Scientist: The starting design is an antibody Fv against a Roadblock/LAMTOR2 domain-containing protein from Flavobacteriaceae.

Target: MQLFFKQFGEDLKKNIPGFIAVTITEVRTGIVYYSQSEDPNYDSELSSSFCVEIVRAKMNSIIATNLKYQKIDTIIINLTSQIHLIDVSDNGKYFIYLTLNDNKNFNLGITKLRLNRYKQEIKLVQQKKK

Starting design: VH: QVQLQQSRAELARPGASVKMSCKASGYFENDQKIQWVKQRPGQALEWIGYIDLEQGYTKNNQKFKDKATLTADKSSSTAYMQLSSLTSDDSAVYYCARRNLGTMYWGQGTTLTVSS VL: DIVLTQSPAILSVTPGDSVSLSCRASQSVYRFLHWYQQRSHESPRLLITYKDTRASGIPSRFSGNGSGTDFTLNINSVETEDFGMYFCQQRFKPPYTFGGGTKLEIK

A model of the two together, with the target as the first chain:
């Protein structure tokens, strides 16, 4: 039984201090393939679609400035009371967008390790072709 | 295999209420929201609102807040829209719609005719 | 509410012509602009999502472009099945309003 998205969302909700929401979004289309939020009034789909513009702009910047062999790993946006983390897949096709309340227990390294486990297991294209 | 099946056409009198349904069949993984849209003959589409089938949350166009009530039955994957205090302006085709994997599925529409 | 103004209201063409349909928003909707086709007596059909992404199953003769307030739906080499109504919708800010439509008809 494969419920990768459910396991992914529940694990992040349980284990990331201050968790608000997570999405998985395709860079090329802006299509949100998965979304989970603790706040029913938070429009994570809208927010993630704006993040597509940020990711694309930086990818274009890397190309335009001739940064050979460089690709986006993580983008961190610190709001006044929240931390937004955009973790781009190795092939650049999708990104995980994680939103959390700012808190002293947040550890970027641990968070990235946890996300990295799921990035290797996500089969977005195959699961969506049905 | 993915389908939205809407209830049959309705004929009603002014002042009455009607409740129409939209049953989702097939698998929808990434979007649980059922949109409702109104279209009067020869006119543009109007967004009424949506309901989340899993969580029951709604978002309503304020124009319709006293006209349309959105509910859902999670176990049957069915969304409902009740239109109250009917007038001739409510005569229209009502569609339900749901996004899935880079496309959008639409019900066949439910025609409501309000006549005296 | 965000107003979407479509032009022209009616576009008469011969099969094989290439056409462009306009949708203008009263304020920026960024990339959150979607295009629908509605043939006579049918439900709407999503053509283009997020201004320029074709929905699944949509022929490559359909394309979209624009940004902010000005958006265009292009149909290269109109086919007989393309005649009907075309609507734009913004999904940036509720209520998610639609344009008034453009009727594409045979000349």
């Amino acid at each position: 039984m494969q419920l990768f998205f459910k396991q992914f969302g529940e694990d992040l909700k349980k284990n990331i201090p201050g968790f608000i929401a997570v999405t998985i979004t395709e860079v090329r289309t802006g299509i949100v393939y998965y979304s989970q939020s603790e706040d029913p009034n938070y429009d994570s789909e809208l927010s993630s679609s704006f993040c597509v513009e940020i990711v694309r702009a930086k990818m274009n910047s890397i190309i335009a400035t001739n940064l050979k062999y460089q690709k986006i790993d993580t983008i961190i946006i610190n709001l006044t009371s929240q931390i937004h983390l955009i973790d781009v897949s190795d092939n650049g096709k999708y990104f995980i967008y994680l939103t959390l309340n700012d808190n002293k227990n947040f550890n970027l390294g641990i968070t990235k390790l946890r996300l990295n486990r799921y990035k290797q297991e996500i089969k977005l294209v195959q699961q969506k072709k049905k | 295999q993915v389908q939205l099946q809407q209830s049959r056409a309705e004929l009603a009198r002014p002042g009455a209420s009607v409740k129409m349904s939209c049953k989702a069949s097939g698998y929808f993984e990434n979007d649980q929201k059922i949109q409702w849209v109104k279209q009067r003959p020869g006119q543009a589409l109007e967004w009424i609102g949506y309901i989340d089938l899993e969580q029951g949350y709604t978002k309503n166009n304020q124009k319709f807040k006293d006209k349309a009530t959105l509910t859902a039955d999670k176990s049957s994957s069915t969304a409902y829209m009740q239109l109250s205090s009917l007038t001739s302006d409510d005569s229209a085709v009502y569609y339900c719609a749901r996004r899935n994997l880079g496309t959008m599925y639409w019900g066949q529409g439910t025609t409501l005719t309000v006549s005296s | 509410d965000i107003v979407l103004t479509q032009s022209p209201a009616i576009l008469s063409v011969t099969p094989g012509d290439s056409v462009s349909l306009s949708c203008r928003a009263s304020q920026s909707v960024y990339r959150f602009l979607h295009w629908y086709q509605q043939r006579s007596h049918e439900s709407p059909r999503l053509l283009i999502t997020y201004k320029d992404t074709r929905a699944s199953g949509i022929p490559s003769r359909f394309s979209g472009n624009g940004s902010g307030t000005d958006f265009t739906l292009n149909i290269n080499s109109v086919e007989t099945e393309d005649f009907g109504m075309y609507f734009c919708q913004q999904r940036f800010k509720p209520p998610y309003t639609f344009g008034g439509g453009t009727k594409l008809e045979i000349k």

How does it sit?

Colleague: All structures and binding effects here are computed rather than measured. With heavy chain (HC) and light chain (LC) each numbered sequentially, the LC lies against a target helix bearing Glu45, Leu46, Ser49, Phe50 and Glu53. The HC reaches target Val32, Tyr33, Pro40 and Glu45.

Scientist: Is LC T53V expected to increase affinity for the target?

Colleague: Yes, a large increase is expected, and it enters the parent sequence. This CDR-L2 position touches target Thr29 before and after. Swapping a hydroxyl for a methyl may suit that contact, and LC Arg31 gains a hydrogen bond to target Ser49.

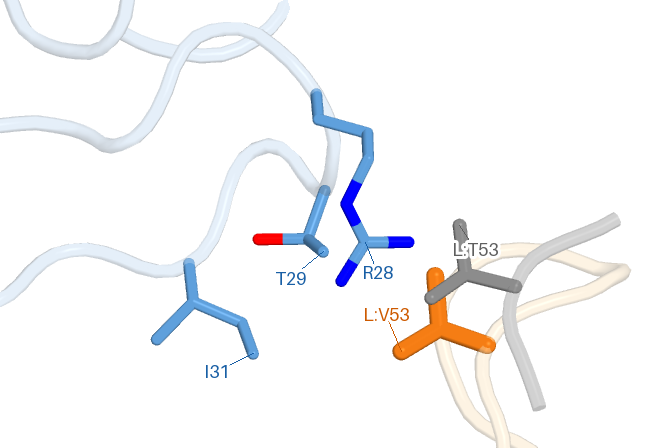
LC T53V beside target Arg28, Thr29 and Ile31, with the old side chain gray, the new one orange and the target blue. Dashes in these pictures mark polar contacts in a single prediction; the description keeps to bonds found in a majority of the models.

Scientist: What does LC Y30M do to affinity?

Colleague: It lowers predicted affinity sharply. Tyr30 in CDR-L1 rests on target Phe50, whereas the methionine design cannot be placed reliably. A flexible chain probably replaces that ring-to-ring contact poorly.

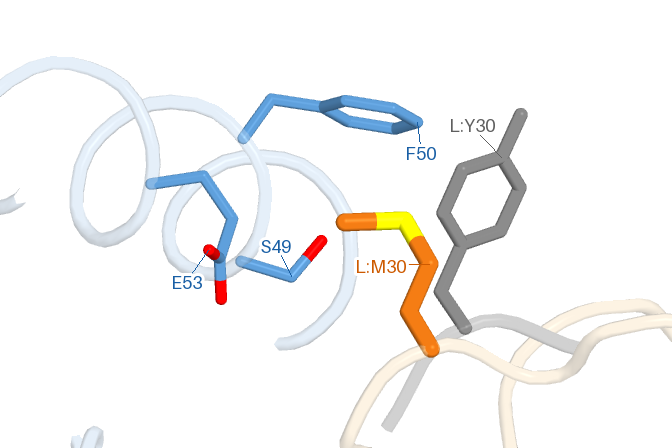
LC Y30M with target Ser49, Phe50 and Glu53.

Scientist: How would you characterise the impact of LC F32H/Y50Q/R91Y on the bound state?

Colleague: The modelled bound state is destabilised. In CDR-L1, His32 hydrogen-bonds to target Leu46 and Ser49 but gives up Phe50. In CDR-L2, Gln50 trades tyrosine's packing and bond to target Glu45 for a backbone bond to Gly30. Tyr91 in CDR-L3 settles against Glu45, and the binder shifts. The new polar contacts may not repay the lost packing.

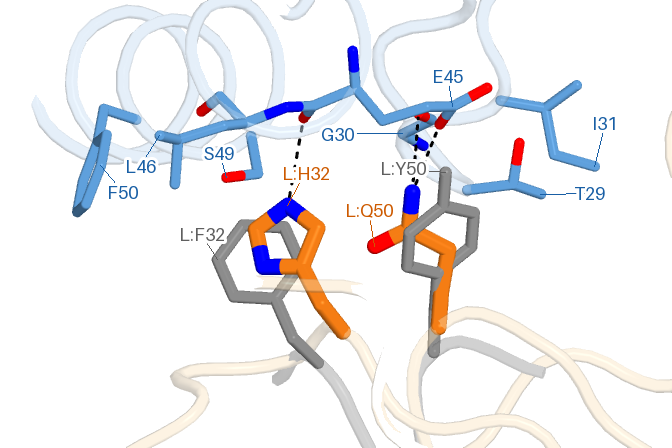
LC F32H/Y50Q with target Gly30, Glu45, Leu46, Ser49 and Phe50.

Scientist: If HC E29S/Y57V/G102A went in, would the complex be more or less stable?

Colleague: More stable, by prediction, so all three stay. Ser29 in CDR-H1 and Ala102 in CDR-H3 only graze the target, like their predecessors. Val57 in CDR-H2 keeps tyrosine's contact with target Pro40, and HC Leu101 now meets target Ile31. These modest changes don't clearly explain the gain.

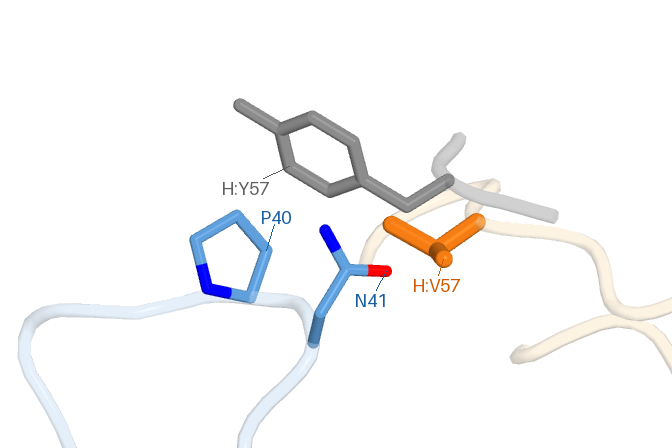
HC Y57V with target Pro40 and Asn41.

Scientist: Is LC F92G an upgrade?

Colleague: No, a predicted downgrade. Phe92 in CDR-L3 covers target Leu46 and Phe50. Glycine has no side chain to offer, and LC Phe32 also loses Phe50, presumably leaving that hydrophobic patch exposed.

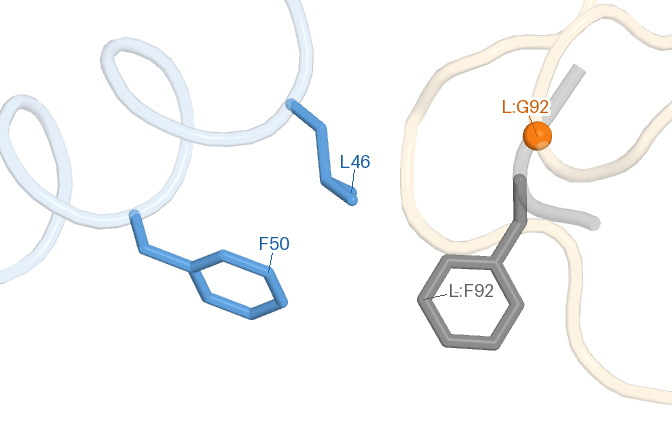
LC F92G with target Leu46 and Phe50.

Scientist: Is HC L101W with LC R91H/F92Y expected to increase affinity?

Colleague: No; a decrease is expected. Trp101 in CDR-H3 leaves target Ile31, keeps Tyr33 and reaches Met1 and Lys129. His91 loses the salt bridge that Arg91 now makes with target Glu45, while Tyr92 holds Leu46 but not Phe50. Any of these losses could matter.

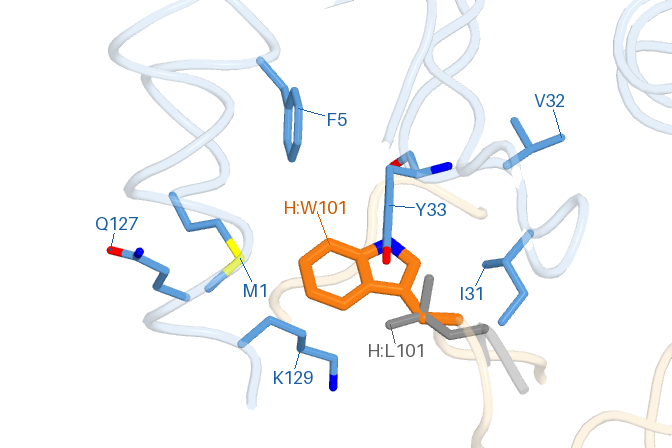
HC L101W with target Met1, Ile31, Tyr33 and Lys129.

Scientist: What does LC R31L do to affinity?

Colleague: Predicted affinity falls steeply, and no dependable binding geometry emerges. Arg31 in CDR-L1, though close to positive target Arg56, forms a salt bridge with Glu53 and hydrogen bonds with Ser49 and the Thr29 backbone. Leucine's side chain can supply none of these.

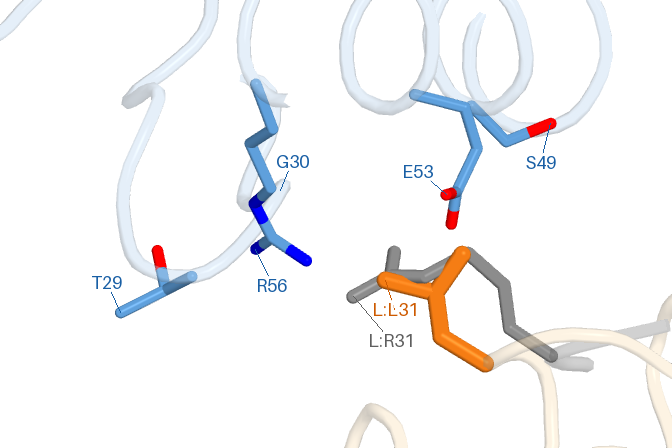
LC R31L with target Thr29, Ser49, Glu53 and Arg56.

Scientist: How does LC R31Y/Y50F/R54K affect the bound state?

Colleague: It is strongly destabilised in the prediction, with the binder's placement uncertain. Tyr31 lacks the charge for target Glu53, and Phe50 lacks the hydroxyl that bonded to target Glu45. Arg54 in CDR-L2 had no lasting contact. Losing Arg31 could be enough, though it isn't isolated here.

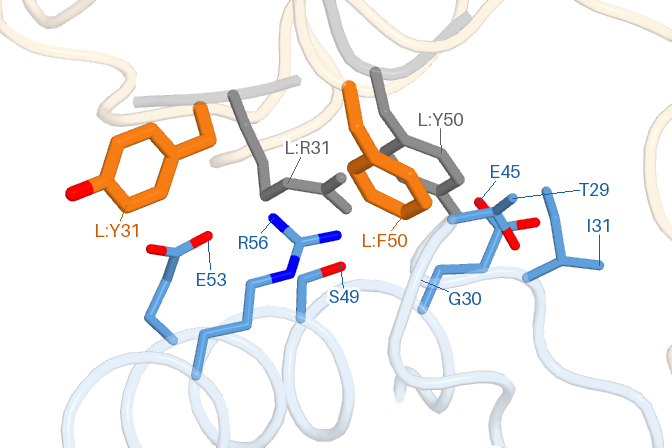
LC R31Y/Y50F with target Ile31, Glu45, Ser49 and Glu53.

Scientist: With HC F28Y, would the complex be more or less stable?

Colleague: About equally stable, as modelled, so the parent sequence stands. Either ring at this CDR-H1 position only brushes target Gln2, leaving the added hydroxyl little to do.

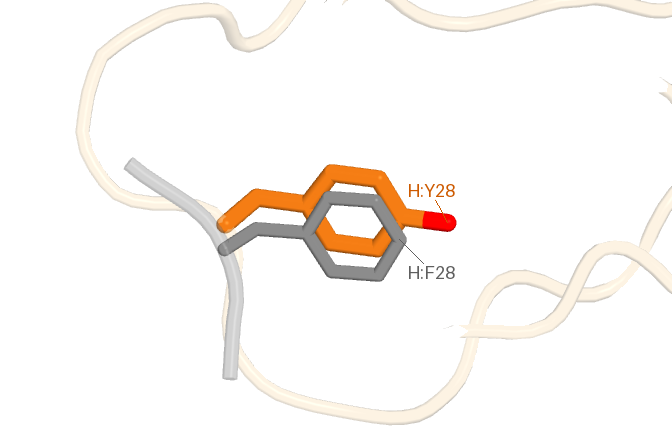
HC F28Y, with no target residue close enough to draw.

Scientist: Is HC N30A/K33R with LC F32L an upgrade?

Colleague: Yes, a predicted upgrade, and it becomes the parent sequence. In CDR-H1, Ala30 touches target Val32 and Tyr34, where asparagine touched Tyr33 and Tyr34. Arg33 forms salt bridges with target Asp43 and Glu45, whereas lysine had no stable partner. LC Leu32 keeps target Leu46 and Ser49 but releases Glu45 and Phe50, and LC Tyr96 gains a hydrogen bond to target Asp43. Charge pairing plausibly helps, but the credit can't be divided.

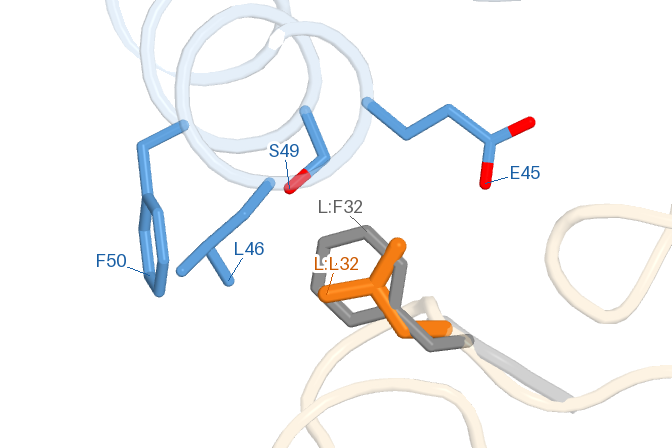
LC F32L with target Glu45, Leu46, Ser49 and Phe50.

Scientist: Is HC S29F/D31Y/R99H expected to increase affinity?

Colleague: No; a large decrease is expected. In CDR-H1, Phe29 reaches target Lys129, and Tyr31 meets target Val32 while removing a negative charge near Glu45. But His99 in CDR-H3 loses arginine's salt bridge to Glu45, and the binder moves. The lost bridge may outweigh the added packing.

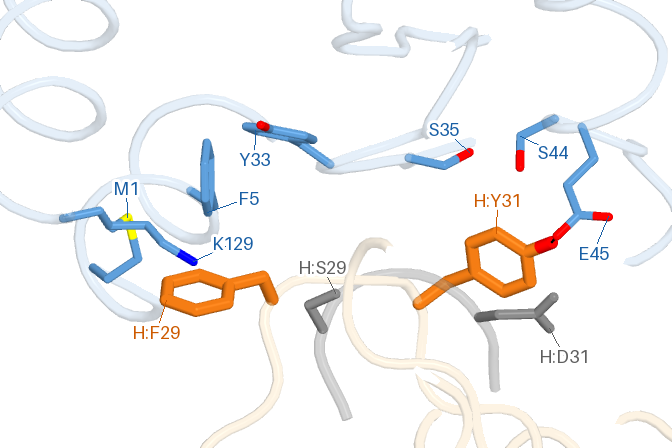
HC D31Y/S29F with target Tyr33, Glu45 and Lys129.

Scientist: What does HC Y27N/L101I with LC R31I do to affinity?

Colleague: It greatly lowers predicted affinity. Asn27 in CDR-H1 still touches target Gln2, and Ile101 still touches target Ile31 and Tyr33. LC Ile31 retains only packing against target Ser49, so arginine's missing polar contacts are the likeliest cause.

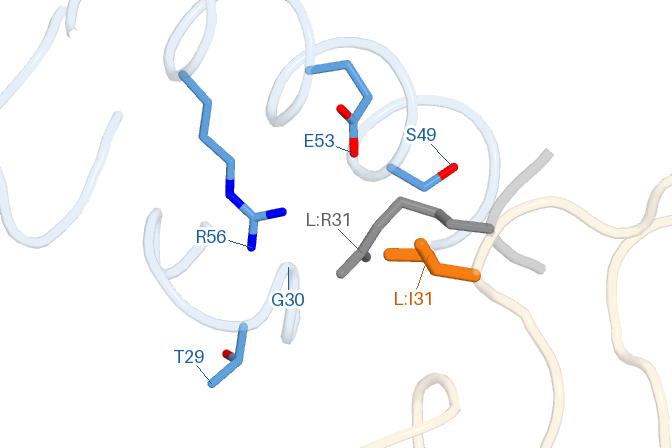
LC R31I with target Thr29, Ser49, Glu53 and Arg56.

Scientist: How would you characterise the impact of HC A30V with LC L32F?

Colleague: The computed bound state is destabilised. Val30 keeps target Val32 and exchanges Tyr34 for Tyr33, while Phe32 regains target Phe50. However, LC Tyr96 loses its bond to target Asp43, and LC Tyr50 leaves target Gly30. The extra bulk may unsettle neighbouring contacts.

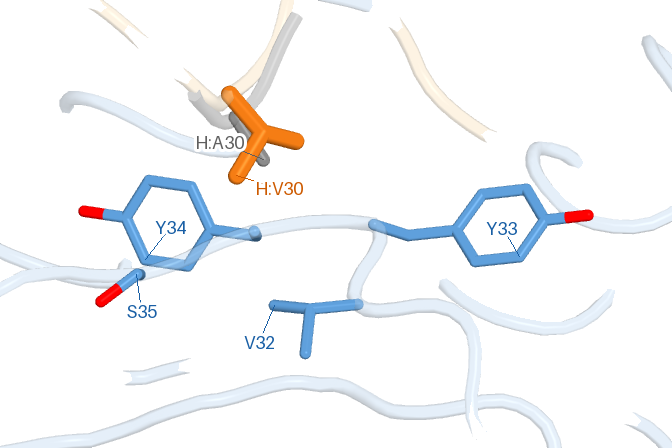
HC A30V with target Val32, Tyr33 and Tyr34.

Scientist: If LC R31S/Y50L/V53Q went in, would the complex be more or less stable?

Colleague: Much less stable, by prediction. Ser31 hydrogen-bonds to target Glu53 but cannot form a salt bridge. Leu50 abandons target Gly30, Ile31 and Glu45 for Thr29, and Gln53 moves from Thr29 to target Arg28 and Arg56. The binder repositions, perhaps because two polar anchors weaken together.

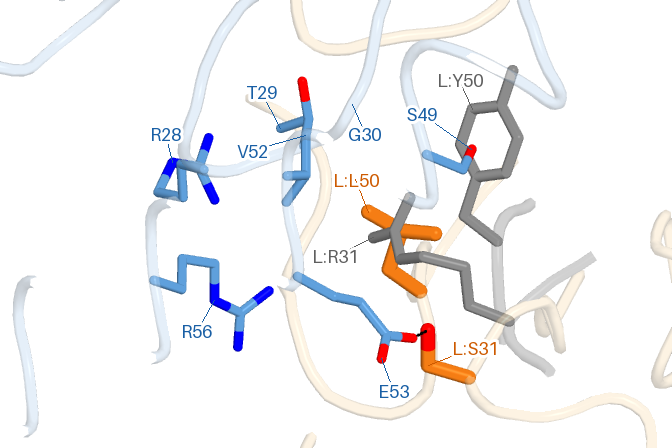
LC Y50L/R31S with target Thr29, Gly30, Ser49 and Glu53.

Scientist: Is LC R31K/F92S/Y96Q an upgrade?

Colleague: No, a large predicted downgrade. Lys31 stays near target Arg56 yet misses Glu53 and the Thr29 backbone, suggesting that charge alone cannot replace arginine's reach and hydrogen bonding. In CDR-L3, Ser92 gives up packing on target Leu46 and Phe50, and Gln96 loses the bond to Asp43, so the blame may be shared.

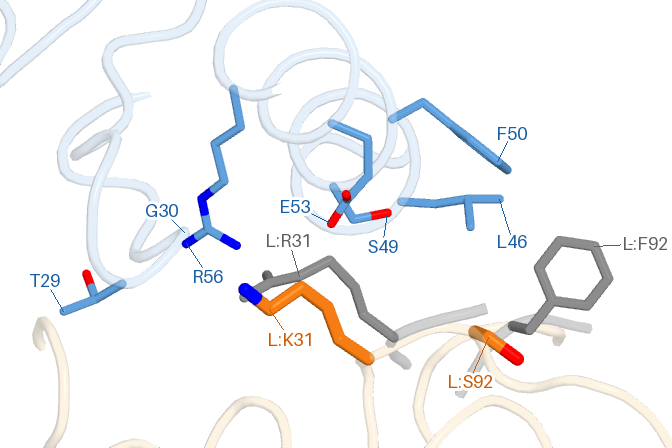
LC R31K/F92S with target Thr29, Leu46, Phe50, Glu53 and Arg56.

Scientist: Is HC Q55F/L101G expected to increase affinity?

Colleague: Yes, an increase is expected, and both are kept. Phe55 in CDR-H2 lies against target Glu38 and Pro40, where glutamine made only glancing contact. Gly101 surrenders leucine's packing on target Ile31 and Tyr33, but HC Tyr27 and Ser29 gain target Phe5, and Ser29 bonds to the Tyr33 backbone. The ring may suit proline's nonpolar face, or glycine may let CDR-H1 settle closer.

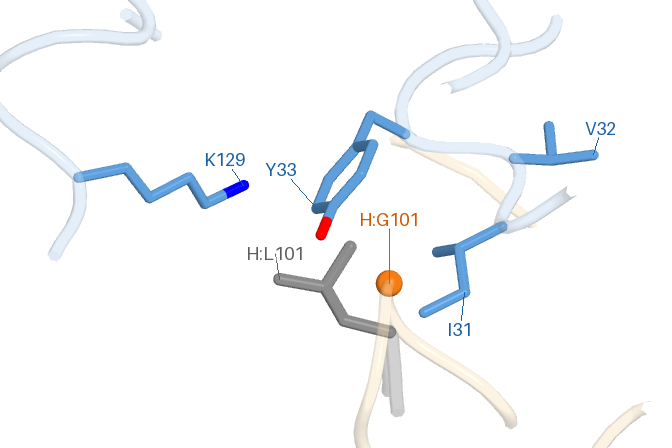
HC L101G with target Ile31, Val32 and Tyr33.

Scientist: Which design comes out best overall?

Colleague: That last one, predicted to bind far better than the start, with a confidently modelled interface. It carries HC E29S/N30A/K33R/Q55F/Y57V/L101G/G102A and LC F32L/T53V.

Final design: VH: QVQLQQSRAELARPGASVKMSCKASGYFSADQRIQWVKQRPGQALEWIGYIDLEFGVTKNNQKFKDKATLTADKSSSTAYMQLSSLTSDDSAVYYCARRNGATMYWGQGTTLTVSS VL: DIVLTQSPAILSVTPGDSVSLSCRASQSVYRLLHWYQQRSHESPRLLITYKDVRASGIPSRFSGNGSGTDFTLNINSVETEDFGMYFCQQRFKPPYTFGGGTKLEIK

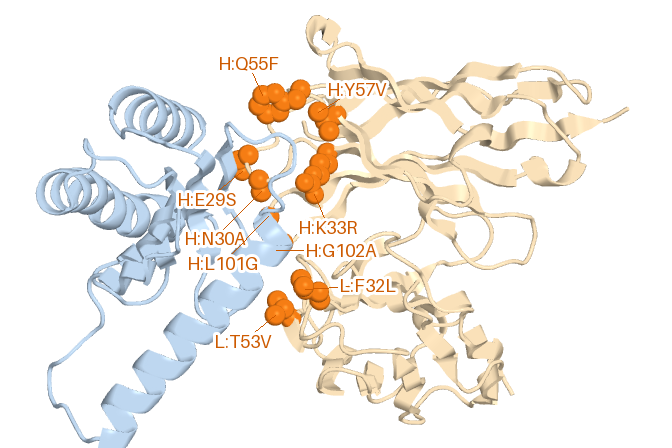
The final complex, with the target pale blue, the binder pale orange and side chains that differ from the start as orange spheres.

Scientist: So what does this target want from a binder?

Colleague: The predictions favor arginines facing its acidic residues: LC Arg31 at target Glu53, HC Arg99 and LC Arg91 at Glu45, and HC Arg33 at Asp43. LC Tyr50 and Tyr96 add hydrogen bonds to Glu45 and Asp43, respectively. They also favor aromatic LC Tyr30 and Phe92 over the target's Leu46 and Phe50 patch, and LC Val53 against target Thr29.

With less certainty, because these arrived in groups, they favor HC Phe55 and Val57 at target Pro40, leucine at LC 32, and small residues at HC 29, 30 and 101. Avoid stripping the rings from LC 30 or 92, or trading salt bridges for packing. Above all, keep LC Arg31: every design that replaces it, even with lysine, is predicted to bind far worse.